Interviewer: The target is glutathione S-transferase from Pseudomonadota: MALELWWGSGSPYSWRALLALEYKRLDYISHQVQFSKQEHQSPQLLAMNPRGRVPVLKDGDYVCFESLAILHYLERKYPTPPLFGHSAPEAGTITRVICEYQGYAEEHIQKIIYTILFQDMDGRMEEVERALGNVIGEARTIEARLSASSWLVGDSFSAADIVVFPGIQVLLRALERREARELRARLLPVEVNFPAIAAWIRRIEALPGYEHTYPPHWRE

The starting minibinder is: SREIVDDFFNGEDGGRALDLFFYNDDDVARDIFDEFFPDVDPDDRPEVLEEFRERMAEAYFNFDGR

Predicted structure:
């Protein structure tokens, strides 16, 4: 039976799963969820994940949701090429970098995106600038790592890159919006402000299979 | 205002609005609101807009997992 993935274009968590599948060169049936067909509330999706969220991976009778759980499942079943390193120190460092991103950056990235997309920036600029200050602090840490190595952990692409890259991409895209004009200068252009991050983005974009992971609606 | 927004999202336009929001990079929730509610009474607009924004955000967070 083939692997099957339910995912959404522009979802950073769906993008993690797509990157892992493509990097491991796995065949899968792609189910892009569409709102106009009410697929986000379908009985099939809810039966697999009661929270009704994507990504969802199905492998025969086994159903896995939560993007990091999907990465671990794929790694255990298809260990080559590795995403969690070859050694205990490598695996520990990869997971530490993931935890640092999720614990210290992701909340602030989400705050910025939420305010840009769903609120009035006027009256919230102090709050958003504070969130951006935290993101810039984490970006400096990431920049320093990437100045010393090709990937977030060492010389090999890993789950750390898979977890962090989509969140950065969604943030950078949100910062291009006119509503973010007075906010973006500390990050954009990324080639000027964080050249090692910019180079790392290009390295990921050059990976075989990357184009299959790119959000389809972003090509318009 | 809640009933107006509930009726909207339960109808066919709700799915179209969500597709436009998620798949049109030029729009924020307010832009989608202005497209579908151009004739809302100015006195009611702040409340209808706020409810609409909350429903769009709910769709975003309930769809985009972890």
């Amino acid at each position: 039976m083939a692997l099957e993935l339910w995912w959404g274009s522009g979802s950073p968590y769906s993008w993690r799963a797509l990157l892992a599948l493509e990097y491991k060169r796995l065949d899968y049936i792609s189910h892009q969820v569409q709102f106009s067909k009410q697929e986000h509330q379908s009985p099939q999706l809810l039966a697999m994940n009661p929270r009704g969220r994507v990504p969802v991976l199905k492998d025969g009778d086994y159903v896995c949701f939560e993007s990091l759980a999907i990465l671990h499942y794929l790694e255990r079943k298809y260990p080559t090429p590795p995403l969690f390193g070859h050694s205990a120190p490598e695996a520990g460092t990869i997971t530490r970098v993931i935890c640092e991103y999720q614990g210290y950056a992701e909340e602030h990235i989400q705050k910025i995106i939420y305010t840009i997309l769903f609120q009035d920036m006027d009256g919230r600029m102090e709050e958003v600038e504070r969130a951006l200050g935290n993101v810039i602090g984490e970006a400096r840490t990431i920049e320093a790592r990437l100045s010393a190595s090709s990937w977030l952990v060492g010389d090999s692409f890993s789950a750390a890159d898979i977890v962090v890259f989509p969140g950065i991409q969604v943030l950078l895209r949100a910062l291009e919006r006119r509503e973010a004009r007075e906010l973006r200068a500390r990050l954009l252009p990324v080639e000027v402000n964080f050249p090692a991050i910019a180079a790392w983005i290009r390295r990921i974009e050059a990976l075989p299979g990357y184009e299959h992971t790119y959000p389809p609606h972003w090509r318009e | 205002s809640r009933e107006i927004v509930d009726d909207f999202f339960n109808g066919e336009d709700g799915g179209r609005a969500l597709d436009l929001f998620f798949y049109n990079d030029d729009d924020v929730a307010r832009d989608i609101f202005d497209e579908f509610f151009p004739d809302v009474d100015p006195d009611d607009r702040p409340e209808v807009l706020e409810e609409f924004r909350e429903r769009m955000a709910e769709a975003y967070f309930n769809f985009d997992g972890r």

Designer: All structures and binding changes here come from a prediction model's assessment of each variant's interface, not from measurement.

Interviewer: The first step is F63D, in the binder's fourth helix. What happens?

Designer: Phe63 lies against the target's Gly8, Val33, Phe35, His40 and Val54. The variant underperforms in silico, so Phe63 stays. Aspartate touches only target Tyr13, and binder Asp19 loses its hold on target Phe35. A small, charged group probably cannot fill the ring's largely nonpolar site.

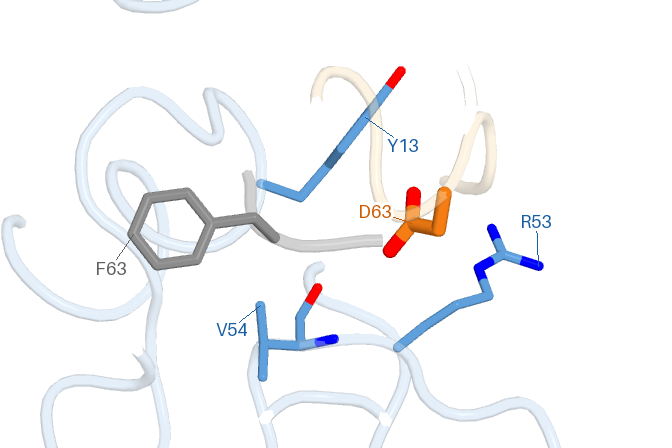
F63D, with the old binder overlaid on the new pose, shows the old side chain in gray, the new in orange, and target Tyr13, Arg53 and Val54 in blue. Dashes in these pictures mark polar contacts in a single prediction; a bond that most other predictions lack is treated as absent in the text.

Interviewer: What about L18E, in the second helix?

Designer: Leu18 rests on target Phe35. Predicted binding is about the same, and the mutation is not kept. Glutamate still meets that ring, presumably through its carbon stem.

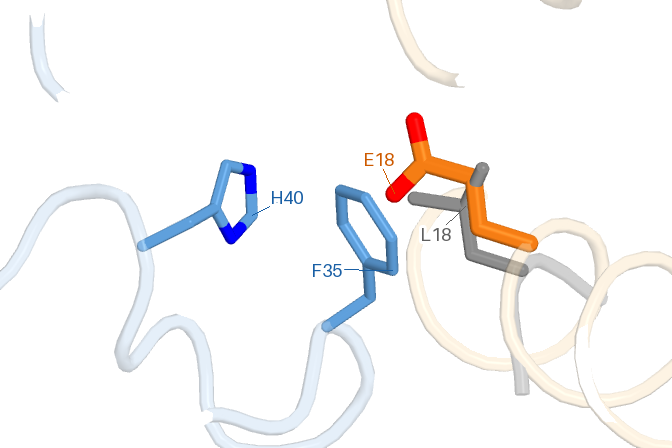
L18E is shown with target Phe35 and His40.

Interviewer: And L18K, replacing the same leucine on target Phe35?

Designer: It outperforms the starting design in silico and becomes the best design so far. Lysine only grazes target Phe35 and Gln38, while binder Asp25 gains a salt bridge to target Arg177. The local contacts don't explain the gain.

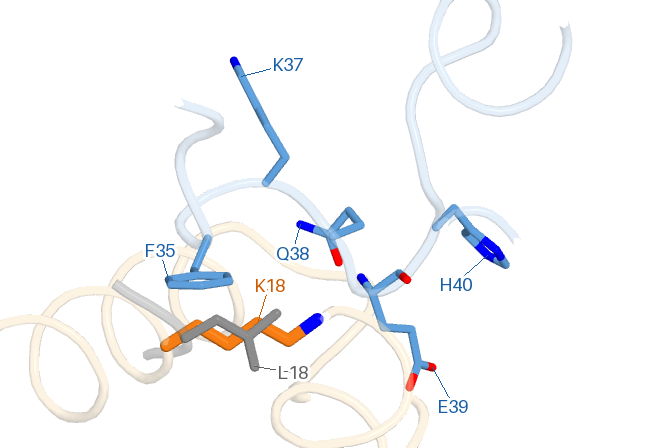
L18K is shown with target Phe35, Gln38 and His40.

Interviewer: How do N10K and V28N fare together?

Designer: Asn10, in the first helix, has no steady target contact; Val28, in a loop, touches target Leu117 and Glu179. The pair is predicted to bind more weakly and is dropped. Lys10 finds no lasting partner, and Asn28 hydrogen-bonds to Glu179 but leaves Leu117. Lost nonpolar contact may matter, though either mutation could be responsible.

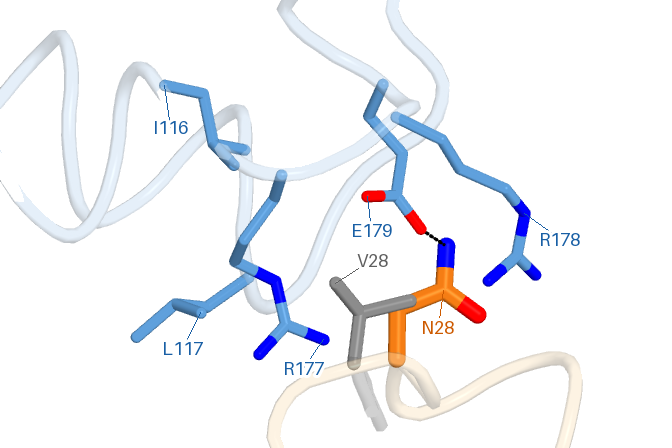
V28N is shown with target Leu117, Arg177 and Glu179.

Interviewer: What does D64I do at the end of the fourth helix?

Designer: Asp64 hydrogen-bonds to target Ser11 and touches target Tyr13. The variant is predicted to bind far more tightly and is carried forward. Isoleucine nestles against the target's Ser11 and Pro12, bonding to Ser11 through the backbone. A nonpolar side chain likely avoids the cost of stripping water from a carboxylate here.

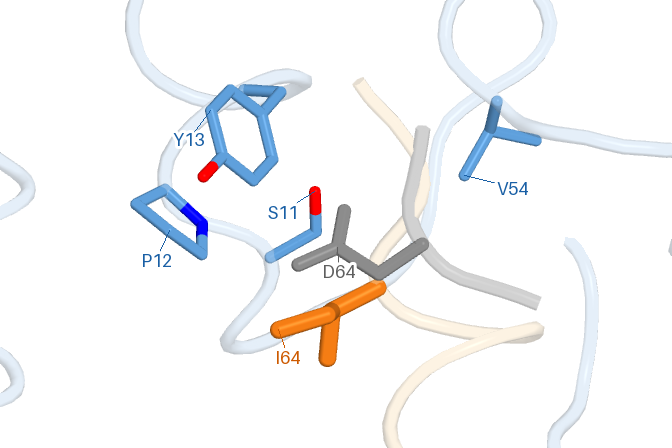
D64I is shown with target Ser11, Pro12 and Tyr13.

Interviewer: And F21W, in the second helix?

Designer: Phe21 sits against target Leu117 and Phe118. The mutation is predicted to destabilize the complex greatly, so Phe21 remains. Tryptophan touches Phe118 and bonds to Leu117's backbone, but Leu117 loses its contact with binder Val28 and its backbone hydrogen bond with binder Ala29. The larger ring may pry that segment away.

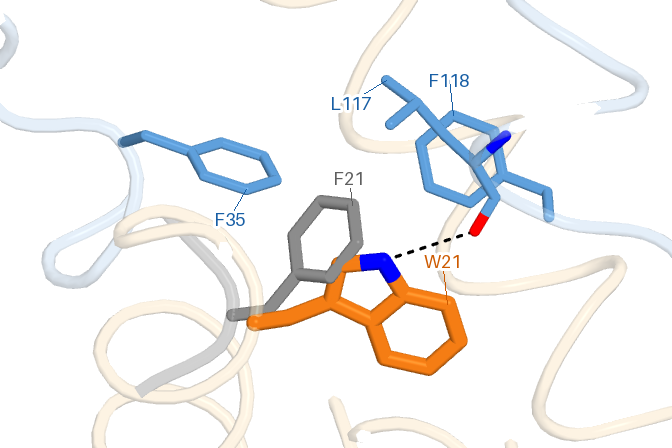
F21W is shown with target Phe35, Leu117 and Phe118.

Interviewer: What comes of D25Q, in the loop after that helix?

Designer: Asp25 forms a salt bridge with target Arg173 and a backbone hydrogen bond with target Arg177. The variant is about level by the score, and Asp25 stays. Glutamine lies against Arg173 and keeps the backbone bond, suggesting that the charge is dispensable.

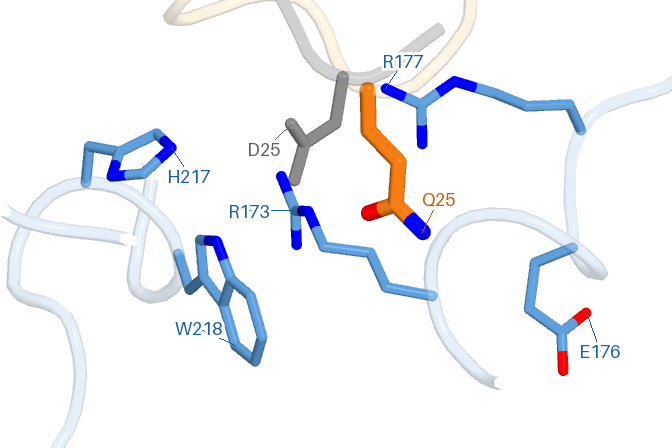
D25Q is shown with target Arg173, Arg177 and His217.

Interviewer: How about M56V, in the fourth helix?

Designer: Met56 spans target Phe35 and Phe118. Valine is far inferior by the score and is rejected. It reaches only Phe118, and binder Asn62 loses its hydrogen bonds to target His40 and Gln41. The short, branched side chain seems unable to bridge the rings, and it generally suits helices less well.

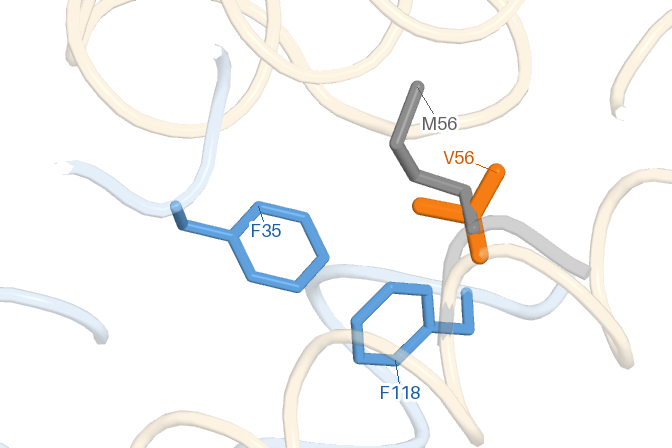
M56V is shown with target Phe35 and Phe118.

Interviewer: The next step combines D27L and R53Q. What happens?

Designer: Binder Asp27, in the loop, just brushes target Arg177. Binder Arg53, in the fourth helix, touches the target's Phe118 and Gln119 and forms a salt bridge with its Asp120. Together the mutations are predicted to stabilize the complex, and both join the best design so far. Leu27 makes a backbone hydrogen bond to Arg177, which binder Val28 now touches too, while Gln53 retains only Phe118. A better-seated loop might outweigh the lost salt bridge, but neither mutation can be credited alone.

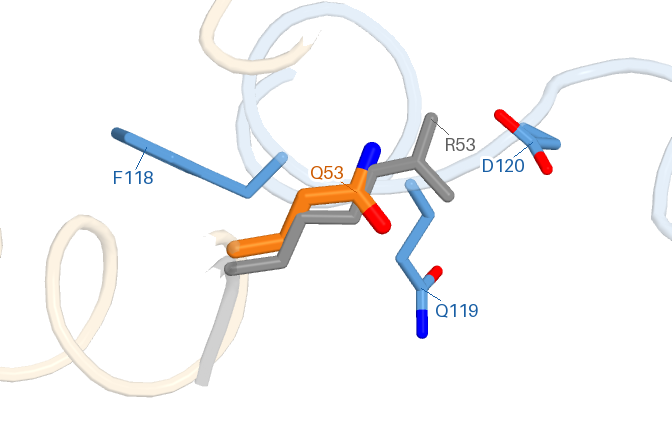
R53Q is shown with target Phe118, Gln119 and Asp120.

Interviewer: And D26N, in the same loop?

Designer: Asp26 has only glancing contact with target Arg177 and Arg178. Predicted binding hardly moves, so aspartate stays. Asparagine merely skims Arg177, so this side chain probably contributes little.

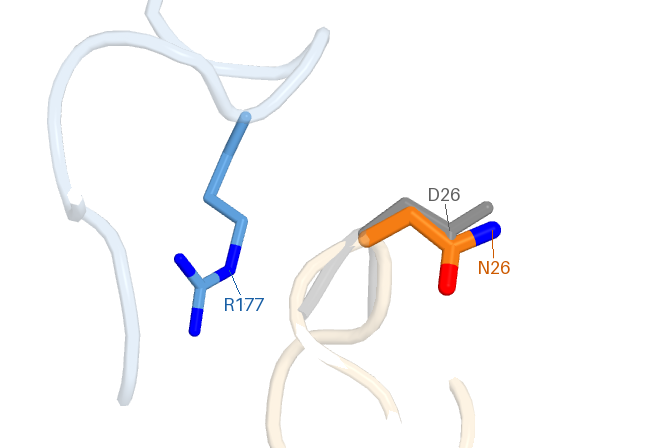
D26N is shown with target Arg177.

Interviewer: What does G65Y do in the binder's tail?

Designer: Gly65 makes a backbone hydrogen bond to the target's Arg53. The variant underperforms in silico and is set aside. Tyrosine reaches target Pro12, Tyr13 and Gln110, but the backbone bond disappears, as do hydrogen bonds from binder Phe61 and Asn62. Making room for the ring probably displaces this end of the binder.

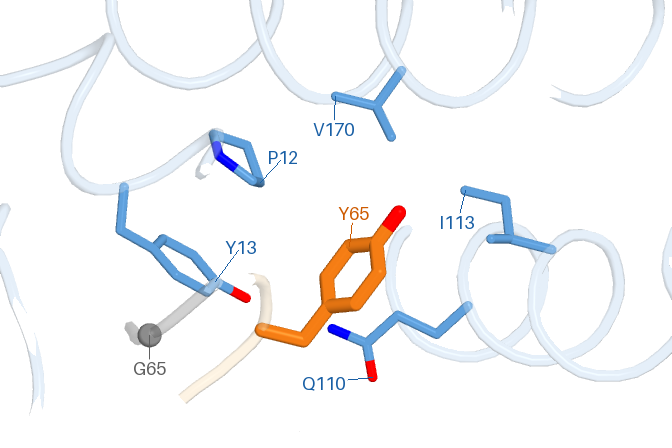
G65Y is shown with target Pro12, Tyr13 and Gln110, with the old binder overlaid on the new pose.

Interviewer: What about its neighbor, with I64M?

Designer: Ile64 contacts target Ser11 and Pro12. The two versions perform about equally in silico, and isoleucine remains. Methionine preserves those contacts and the backbone bond, adding target Gly10. This fits a site that prefers nonpolar side chains without demanding one shape.

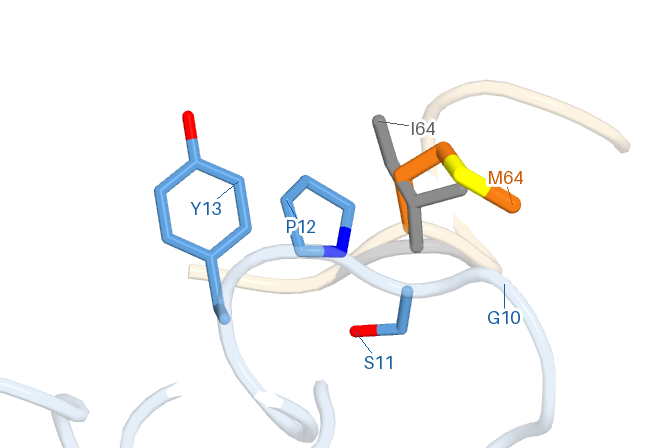
I64M is shown with target Gly10, Ser11 and Pro12.

Interviewer: Back in the second helix, how does K18M fare?

Designer: Lys18 by now leans on target Phe35 and Ser36. Methionine is predicted to bind about as tightly and is not adopted. It touches both and adds target Gln38, so a positive charge appears unnecessary here.

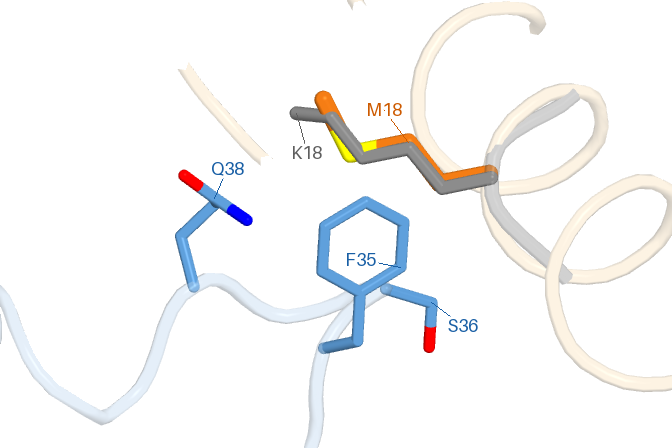
K18M is shown with target Phe35, Ser36 and Gln38.

Interviewer: And Q53I, in the fourth helix?

Designer: Gln53 rests on target Phe118. Predicted binding is much weaker, so glutamine stays. Isoleucine still meets Phe118, but binder Arg30 loses its salt bridge to target Asp120, and binder Phe22 and Val28 part from target His217 and Arg177, respectively. Branching near the backbone may shift the helices, though the local contact doesn't explain so large a loss.

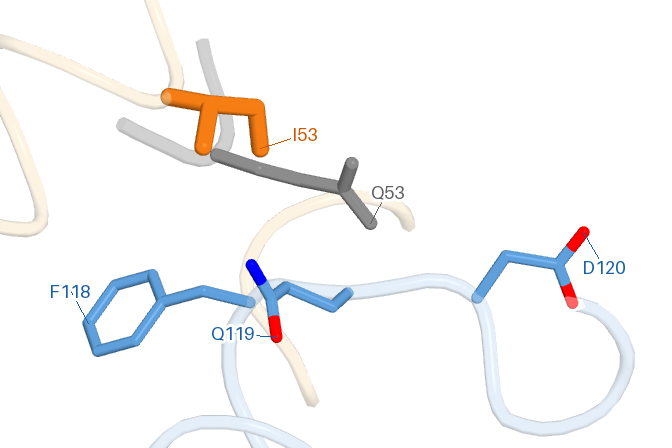
Q53I is shown with target Phe118, Gln119 and Asp120.

Interviewer: What does V28N do on its own?

Designer: Val28 now touches target Leu117, Arg177 and Glu179. The score is essentially unchanged, and valine is retained. Asparagine gives up Arg177 and hydrogen-bonds to Glu179, this time keeping Leu117. The earlier pair's loss could therefore reflect either N10K or the different surrounding sequence.

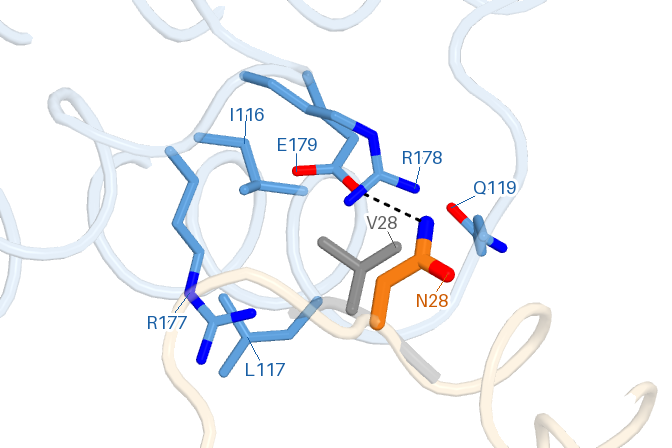
V28N is shown with target Leu117, Arg177 and Glu179.

Interviewer: How about D19S with F63I?

Designer: Asp19, in the second helix, hydrogen-bonds to target Ser36, while Phe63 sits among target Gly8, Val33, Gln34, Phe35 and His40. This variant is inferior by the score, and neither mutation is kept. Ser19 touches Ser36 without the bond, and Ile63 reaches only Phe35 and His40. An underfilled site would agree with F63D, but the missing hydrogen bond may also count.

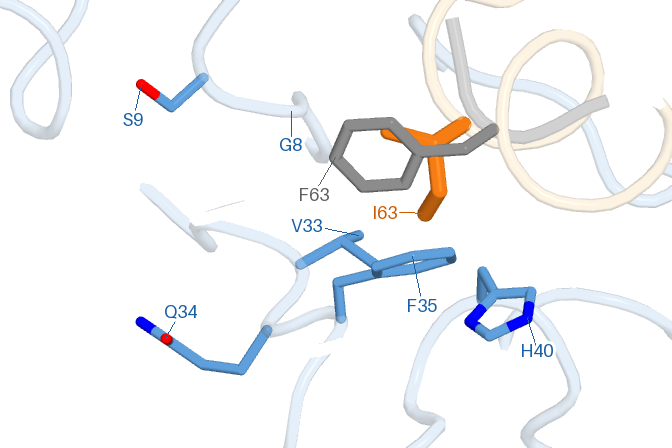
F63I is shown with target Gly8, Val33, Gln34, Phe35 and His40.

Interviewer: And Y60R with G65L?

Designer: Tyr60, in the fourth helix, contacts target Phe35 and Phe118, and Gly65 has its backbone bond to target Arg53. The pair underperforms severely in silico and is discarded. No reliable binding arrangement emerges, so new contacts cannot be described. A charge in the aromatic patch or crowding in the tail could each be responsible.

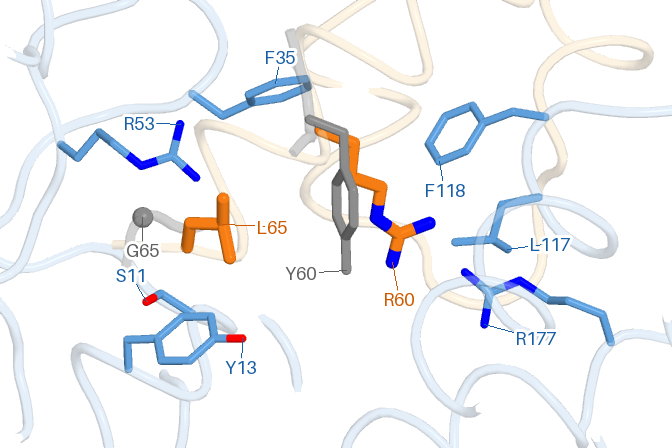
G65L and Y60R are overlaid on the earlier design's pose, with target Tyr13, Phe35, Arg53 and Phe118.

Interviewer: Which design is best overall?

Designer: The one carrying L18K, D27L, R53Q and D64I. Its interface is modelled with confidence, and it is predicted to bind far more tightly than the starting design.

Its sequence is: SREIVDDFFNGEDGGRAKDLFFYNDDLVARDIFDEFFPDVDPDDRPEVLEEFQERMAEAYFNFIGR

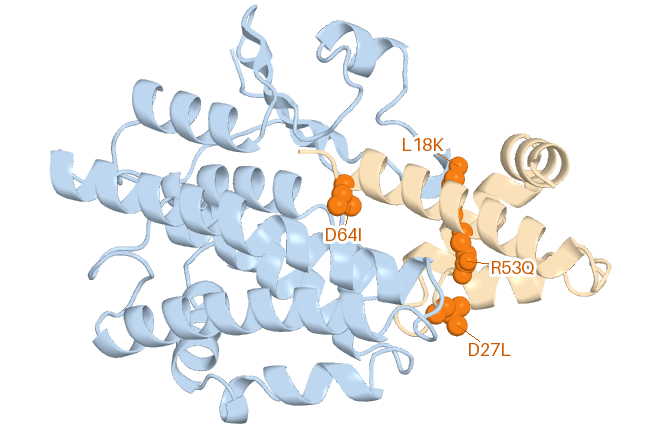
The final complex shows the target in pale blue and the binder in pale orange, with side chains that differ from the start as orange spheres.

Interviewer: What does this target want from a binder?

Designer: The predictions favor a nonpolar face covering the target's Phe35, Leu117 and Phe118. On the binder, that means phenylalanine at 21, a long methionine at 56 and phenylalanine at 63, supported by the rings of Phe22 and Tyr60. They also favor isoleucine or methionine at 64, against target Ser11 and Pro12, followed by glycine at 65.

Around that face, backbone hydrogen bonds tie binder Ala29 to target Leu117 and the binder's loop to target Arg177. Binder Leu27 and Gln53 are favored as a pair, lysine and methionine serve about equally at 18, and positions 25, 26 and 28 each tolerate a neutral amide.

The predictions argue against aspartate at 63 or 64, extra bulk at 21 or 65, isoleucine at 53 and valine at 56. They suggest judging each new contact by what it displaces elsewhere in the interface.